Target, a DUF4825 domain-containing protein from Rossellomorea: MKKMKRFALPLLLLLFAAGCSSYQDSEAKNVETLEYADLSGLEQTSLGDNSAVINTVTKLAGGEIPHKIEISSDVLQIKYDLAAYNEKNEKGSEYWYKPDKEQRNAALNSAILFTLVNNLNTVKISFIGETTKEYEFRREELANKLNTSFKSLDEKTYKKYKDAFAEN

Starting design, an 87-residue minibinder: MLELTKEELEFFVELLKDSNIPFAVEKDPNTIFAGPKKNMSDELKKEVLKEEKPVKVEFLQEEKLSEEEKKFKELVLKEVEKFKKEQ

Folding the sequences together gives this model.
């Protein structure tokens, strides 16, 4: 408290903070609600470009959920903190607690990541809730399942991924 | 890209505590914490704030920010720069 008083948040910043709530008012995007337009501006990159990888991950399904990204060799690991998200977003929690929904979201995200991140071969995605659930996707296996080479992300390839993993 | 000491990171996080503006903290080149502070878990907040070495911080999805959010981001950056000079 004394440290905050000494560096007191300027009154103008408080007024702006009160006005900034709308960006995160909506439920976190999921495999059903993420549209191709939400991925606007993403370009192909590599695991060596930390900023591009971070920007890519945060635009995926669940990007509004606090997450930790770990990069190692040709592996990308993402841990979504559902517990934190659900504590503050009661309406969004029902979707994200369902196990097959988690796997479908992770699969869609992995397909997008393999498409946009050239030297990525393994995606590990976990969801931290009341229990922790983990999913692993390998580039070659998912490419075969989707009958794709993960060459480029466009409306056709995105629709192909979404049709494969969205329920309808 | 900002480089923040532990005290500067604490100040930065406090300025953004009620904001939904997304940001990322790069603990090291291989470990990044991302998401709005409002949606961060207490566990992730503790892990982010335990870092003793300076960390890299960046705002995310800047093209999706409203004009009010862009102005707030600019004010936050000015306050952090002011804090750095006073240290």
């Amino acid at each position: 408290m004394k440290k905050m008083k000494r560096f007191a948040l300027p009154l103008l910043l408080l007024l702006f903070a009160a006005g900034c709530s709308s960006y995160q008012d909506s439920e976190a995007k999921n495999v059903e609600t993420l549209e191709y337009a939400d991925l606007s501006g993403l370009e192909q990159t590599s695991l060596g470009d930390n900023s591009a990888v971070i920007n890519t991950v945060t635009k995926l399904a669940g990007g509004e959920i606090p997450h930790k990204i770990e990069i190692s060799s040709d592996v990308l690991q993402i841990k979504y903190d559902l517990a934190a998200y659900n504590e503050k977003n009661e309406k969004g929690s029902e979707y994200w607690y369902k196990p097959d929904k988690e796997q479908r979201n992770a699969a869609l995200n992995s397909a997008i990541l393999f498409t946009l991140v050239n030297n990525l071969n393994t995606v590990k995605i976990s969801f931290i809730g009341e229990t922790t659930k983990e999913y692993e996707f390998r580039r070659e296996e998912l490419a075969n399942k989707l009958n794709t080479s993960f060459k480029s992300l466009d409306e056709k390839t995105y629709k192909k991924y979404k049709d494969a993993f969205a329920e309808n | 890209m900002l480089e923040l000491t532990k005290e500067e990171l604490e100040f930065f996080v406090e300025l953004l505590k009620d904001s939904n503006i997304p940001f990322a903290v790069e603990k090291d080149p291989n470990t990044i914490f991302a998401g709005p502070k409002k949606n961060m878990s207490d566990e992730l907040k503790k892990e982010v704030l335990k870092e003793e070495k300076p960390v890299k911080v960046e705002f995310l999805q800047e093209e999706k920010l409203s004009e009010e959010e862009k102005k707030f981001k600019e004010l936050v950056l000015k306050e952090v720069e002011k804090f750095k000079k006073e240290q």

The site centres on a target strand, His67 to Ile71, which pairs with the binder through backbone hydrogen bonds. Beside it, a target helix presents Asn50, Ser51, Ile54, Thr58 and Lys59, while the target's greasy N-terminal stretch meets the binder's first and last helices. All structures and outcomes here come from computation, not measurement.

Each candidate adds binder mutations to the best design so far, the parent sequence, and is compared with it.

## Candidate 1: second helix and loop

Met40Glu, Leu44Ser and Gln61Tyr bring a large predicted loss. No reliable pose emerges. Gln61 originally hydrogen-bonds to target Thr58 and rests against Lys59, where tyrosine may be too bulky. Met40 and Leu44 have no steady target contacts, but making them polar could unsettle the binder's fold.

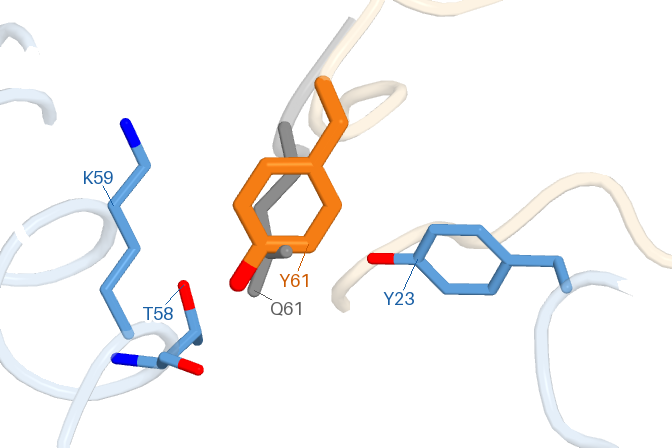
Gln61Tyr is overlaid on the parent's pose near target Tyr23, Thr58 and Lys59, with the old side chain gray, the new one orange and target residues blue. These views use one predicted model apiece and draw its polar contacts as dashes; a bond that most other predictions lack is treated as absent in the text.

## Candidate 2: positions 43 and 58

With Glu43Phe and Glu58Gln, the modelled interaction holds level. Phe43 finds target Pro66 and His67, and Gln58 keeps the hydrogen bond to Ser51 while adding one to Asn55. However, the pose shifts and binder Leu60 leaves target Ile54, perhaps cancelling any benefit.

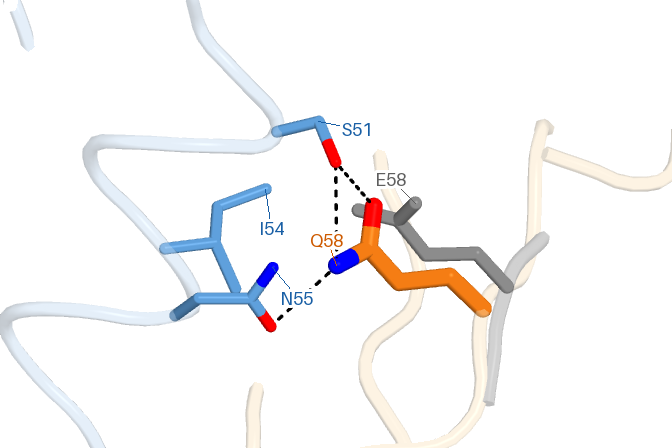
Glu58Gln is shown with target Ser51, Ile54 and Asn55.

## Candidate 3: the pairing segment

Asn30Tyr, Phe33Asp and Ala34Tyr make the modelled interaction much weaker. The complex has no dependable pose. In the parent, these binder residues meet target Ile71, Lys68 and His67 respectively, so changing them together plausibly disrupts the strand pairing.

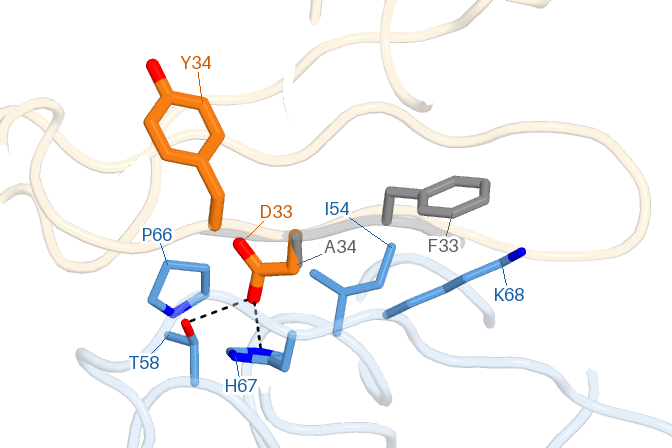
Ala34Tyr and Phe33Asp appear beside target Ile54, Thr58, Pro66, His67 and Lys68.

## Candidate 4: a charge and a ring

Lys38Asp and Phe72Trp leave the prediction essentially unchanged. Asp38 turns a glancing contact with target Lys88 into a salt bridge, and Trp72 trades target Phe16 for Leu13. An exposed salt bridge competes with water, which may explain the lack of reward.

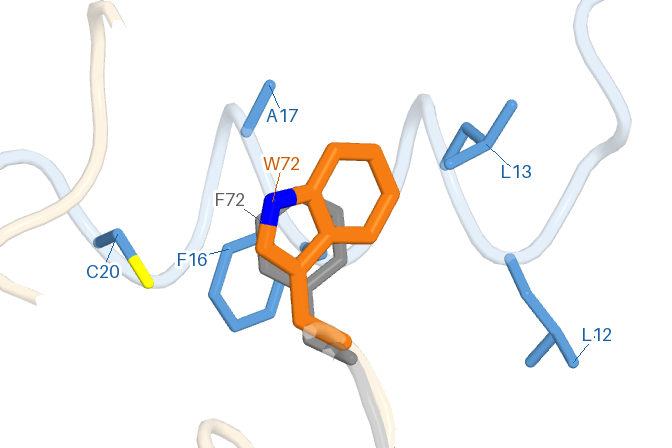
Phe72Trp is drawn with target Leu12, Leu13, Phe16, Ala17 and Cys20.

## Candidate 5: first helix and strand

A predicted loss follows Glu7Gln, Leu15Phe and Phe33Gln. Position 7 stays off the target, and Phe15 loses leucine's faint touch on target Leu9. Gln33 still lies against target Lys68, but may cover its long carbon chain less well than a ring. Binder Leu60 also loses target Ile54.

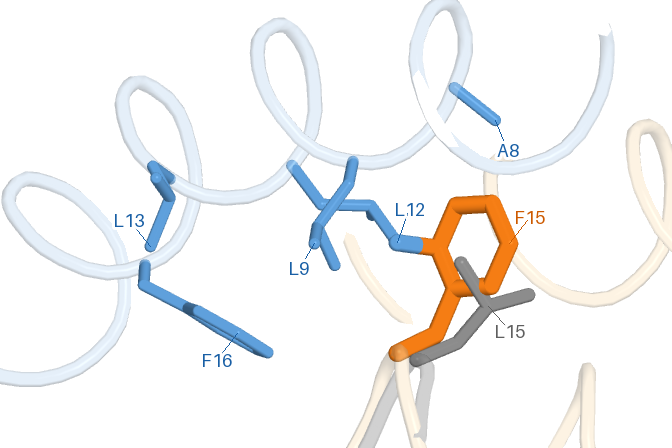
Leu15Phe is shown near target Ala8, Leu9, Leu12, Leu13 and Phe16.

## Candidate 6: three basic side chains

The modelled interaction gets weaker with Glu14Arg, Ala34Arg and Val76His. Arg34 keeps alanine's backbone pairing with target His67, reaches Ile54, and hydrogen-bonds to Thr58 and the backbones of Gly63 and Glu64. Positions 14 and 76 have no steady contact before or after. These contacts do not explain the loss, though confining a charged side chain could be costly.

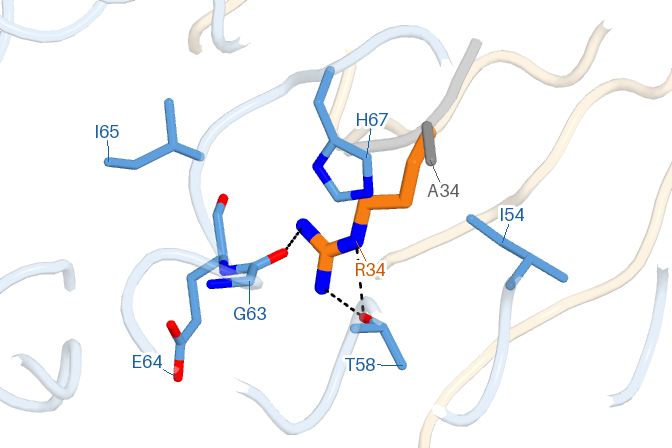
Ala34Arg is pictured among target Ile54, Thr58, Gly63, Glu64, Ile65 and His67.

## Candidate 7: two strands

Glu26Arg, Ile32Leu and Ala34Val produce a steep predicted loss. Position 26 switches its hydrogen bond from target Asn50 to Ser51. Backbone pairing survives at 32 and 34, but Leu32 no longer packs against target Ile69. The pose moves, costing binder Glu58, Leu60 and Glu63 their contacts with target Ser51, Thr58 and Lys59. Side-chain shape may matter here even when the chemistry is similar.

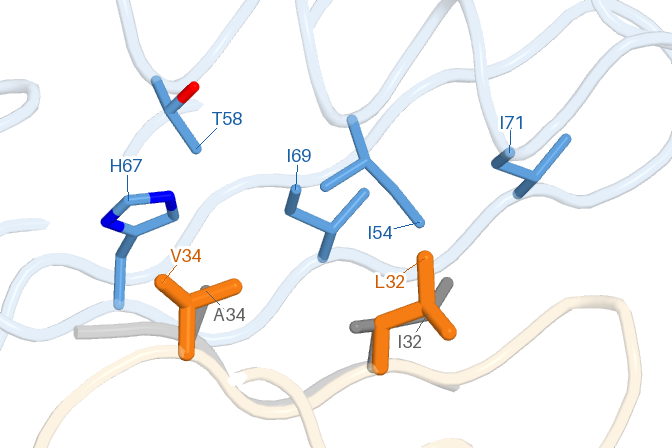
Ile32Leu and Ala34Val are shown with target Ile54, Thr58, His67, Ile69 and Ile71.

## Candidate 8: the outer helices

Glu7Trp, Leu75Phe and Glu79Lys make no real difference to the prediction. In a shifted pose, Phe75 picks up target Leu12 while Lys79 gives up Pro10, possibly an even trade. Position 7 still has no steady partner.

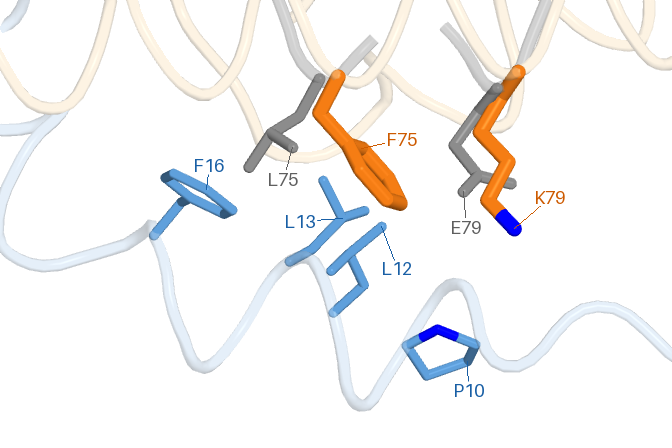
Leu75Phe and Glu79Lys appear with target Pro10, Leu12, Leu13 and Phe16.

## Candidate 9: two glutamates

After Glu7Gln and Glu79Leu, the modelled interaction is about as strong as before. Despite a shift in pose, Leu79 rests on target Pro10 as glutamate did, and Gln7 stays clear. This makes Glu7Gln an unlikely cause of candidate 5's loss.

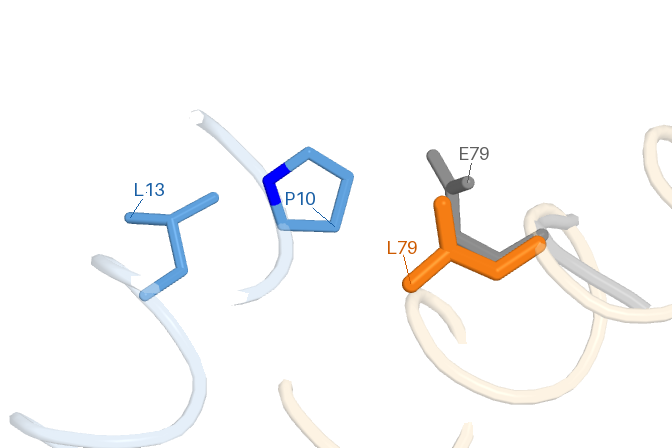
Glu79Leu is drawn beside target Pro10 and Leu13.

## Candidate 10: positions 26 and 39

Glu26Pro with Asn39Phe gives a predicted loss. The pose shifts, and Pro26 only grazes target Ile54, without glutamate's hydrogen bond to Asn50. Proline also lacks a backbone NH, so it may distort the binder strand. Phe39, like asparagine, finds no steady partner.

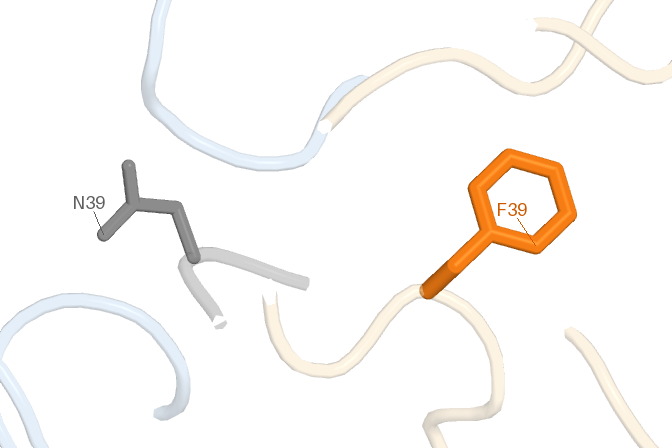
Asn39Phe is shown with the old binder overlaid on the new pose, and no target residue is near enough to draw.

## Candidate 11: positions 21, 26 and 39

Ile21Leu, Glu26Gln and Asn39Leu make the modelled interaction stronger. Position 21 stays off the target, Gln26 exchanges the hydrogen bond to target Asn50 for packing on Ile54, and position 39 now nestles against target Pro66 and Lys88. Binder Leu15, Lys17 and Glu68 also gain contacts with the target's N-terminal stretch. Extra buried nonpolar surface is a plausible cause, though no mutation is isolated. All three pass into the new parent sequence.

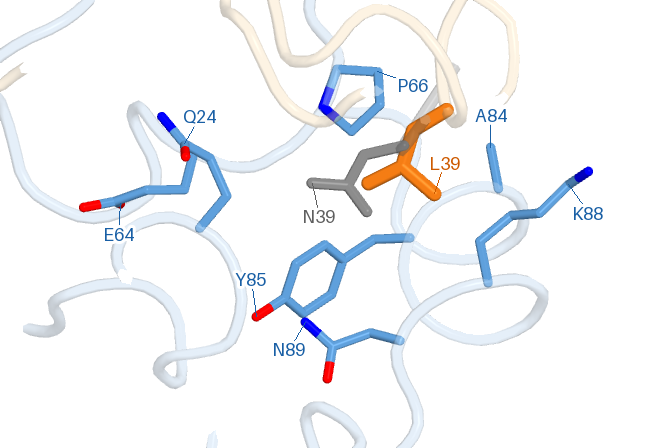
Asn39Leu is shown with target Gln24, Glu64, Pro66, Ala84, Tyr85, Lys88 and Asn89.

## Candidate 12: tryptophan and arginine

The prediction stays level with Phe33Trp and Lys64Arg. Trp33 covers target Lys68 as phenylalanine does, suggesting that either ring serves. Position 64 leaves target Tyr23 to lie against Lys59 and hydrogen-bond to the backbone of Asp38. The parent is retained.

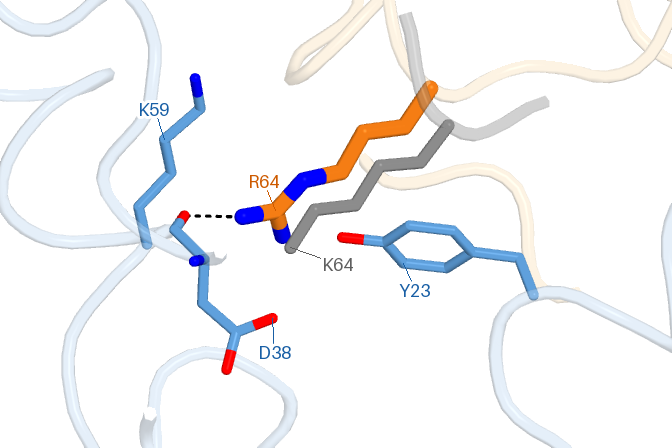
Lys64Arg appears with target Tyr23, Asp38 and Lys59.

## Candidate 13: two shorter side chains

Lys37Gly and Gln61Asn bring a large predicted gain. Position 37 has no steady contact in either form. The parent's Gln61 hydrogen-bonds to target Tyr23 and Thr58, whereas Asn61 merely brushes Asn55, Thr58 and Lys59. The N-terminal contacts gained in candidate 11 also disappear.

The contacts therefore do not account for the gain. Glycine might ease a backbone turn, or asparagine might fit the loop better. Both join the parent sequence.

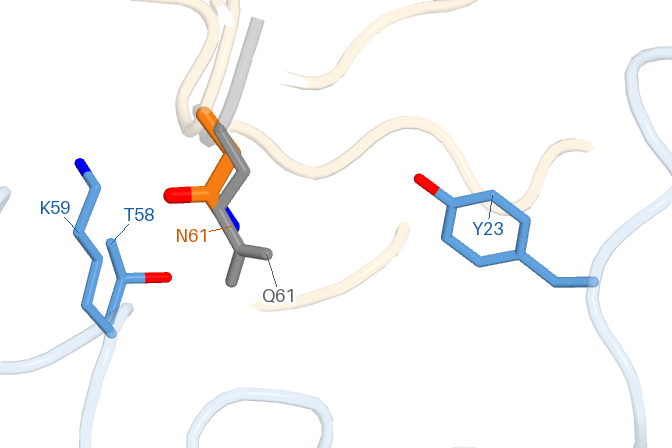
Gln61Asn is drawn beside target Tyr23, Thr58 and Lys59.

## Candidate 14: positions 14, 15 and 33

With Glu14Arg, Leu15Val and Phe33Gln, the modelled interaction gets weaker. Arg14 reaches target Leu9, but position 15 trades packing on Leu11 for faint contacts with Leu12, Leu13 and Phe16. Gln33 remains against target Lys68. As in candidate 5, positions 15 and 33 change together, so either could be responsible.

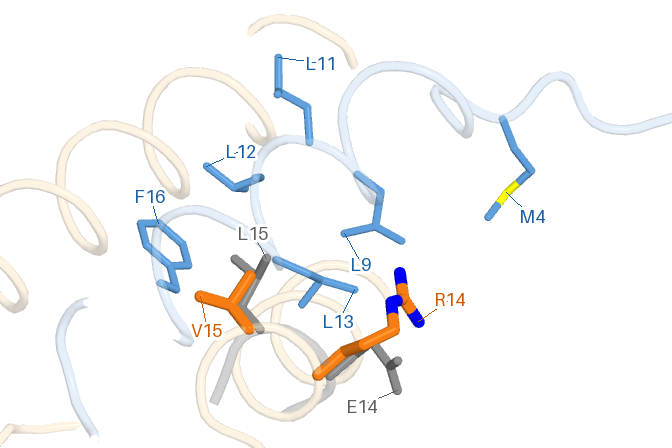
Leu15Val and Glu14Arg are shown with target Met4, Leu9, Leu11, Leu12, Leu13 and Phe16.

## Candidate 15: helix, strand and loop

Glu14Gly, Ile32Thr and Glu63Ile lead to a predicted loss. Thr32 keeps its backbone pairing and its contact with target Ile54 but, like leucine earlier, stops packing on Ile69. Ile63 cannot form glutamate's salt bridge to target Lys59. Position 14 remains without a steady contact, though glycine may loosen its helix.

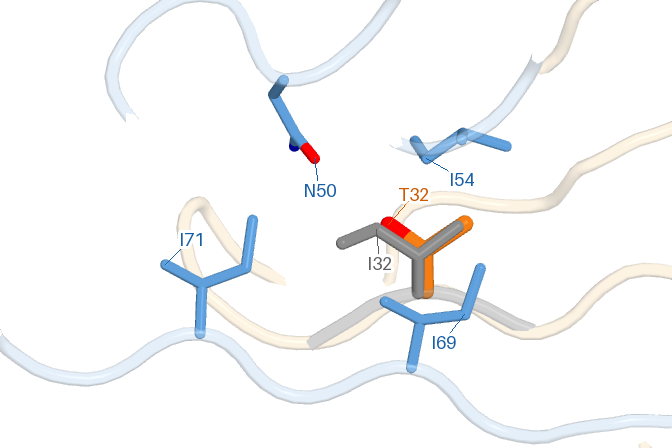
Ile32Thr is pictured with target Asn50, Ile54, Ile69 and Ile71.

## Candidate 16: positions 24 and 86

Ala24Leu and Glu86Asp weaken the modelled interaction. Position 24 only skims target Ile54 either way, and position 86 has no steady partner. Elsewhere, binder Glu58 loses its hydrogen bond to target Ser51 while other contacts form, leaving no clear explanation.

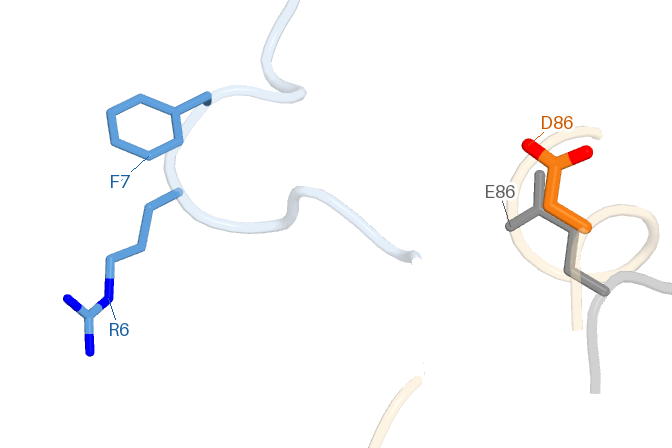
Glu86Asp is shown near target Arg6 and Phe7.

## The overall best

Candidate 13 ranks highest, with a confidently modelled interface and a large predicted gain over the start. It carries Ile21Leu, Glu26Gln, Lys37Gly, Asn39Leu and Gln61Asn.

Final sequence: MLELTKEELEFFVELLKDSNLPFAVQKDPNTIFAGPGKLMSDELKKEVLKEEKPVKVEFLNEEKLSEEEKKFKELVLKEVEKFKKEQ

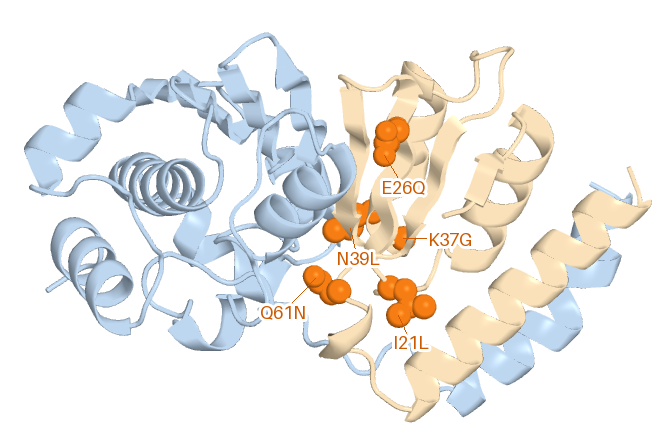
The final complex shows the target in pale blue, the binder in pale orange and the changed side chains as orange spheres.

## What this target wants

The predictions favor backbone pairing of binder residues 30, 32 and 34 with target Ile71, Ile69 and His67. Along that segment, they favor isoleucine at 32 against target Ile54 and Ile69, an aromatic ring at 33 over Lys68, and a small alanine at 34.

Around it, the best model uses glutamine at 26 on target Ile54, leucine at 39 against Pro66, Tyr85 and Lys88, glycine at 37 and a short polar asparagine at 61. It keeps binder Glu58 hydrogen-bonded to target Ser51 and Glu63 paired with Lys59. Nonpolar residues at 11, 15, 72 and 75 meet the target's N-terminal helix, although their partners vary between models.

The predictions argue against enlarging 34, replacing Ile32, making 33 polar, or putting proline at 26 or tyrosine at 61. Each was tried only alongside other mutations, so these warnings are inferences. Added contacts alone are a poor guide to predicted strength on this target.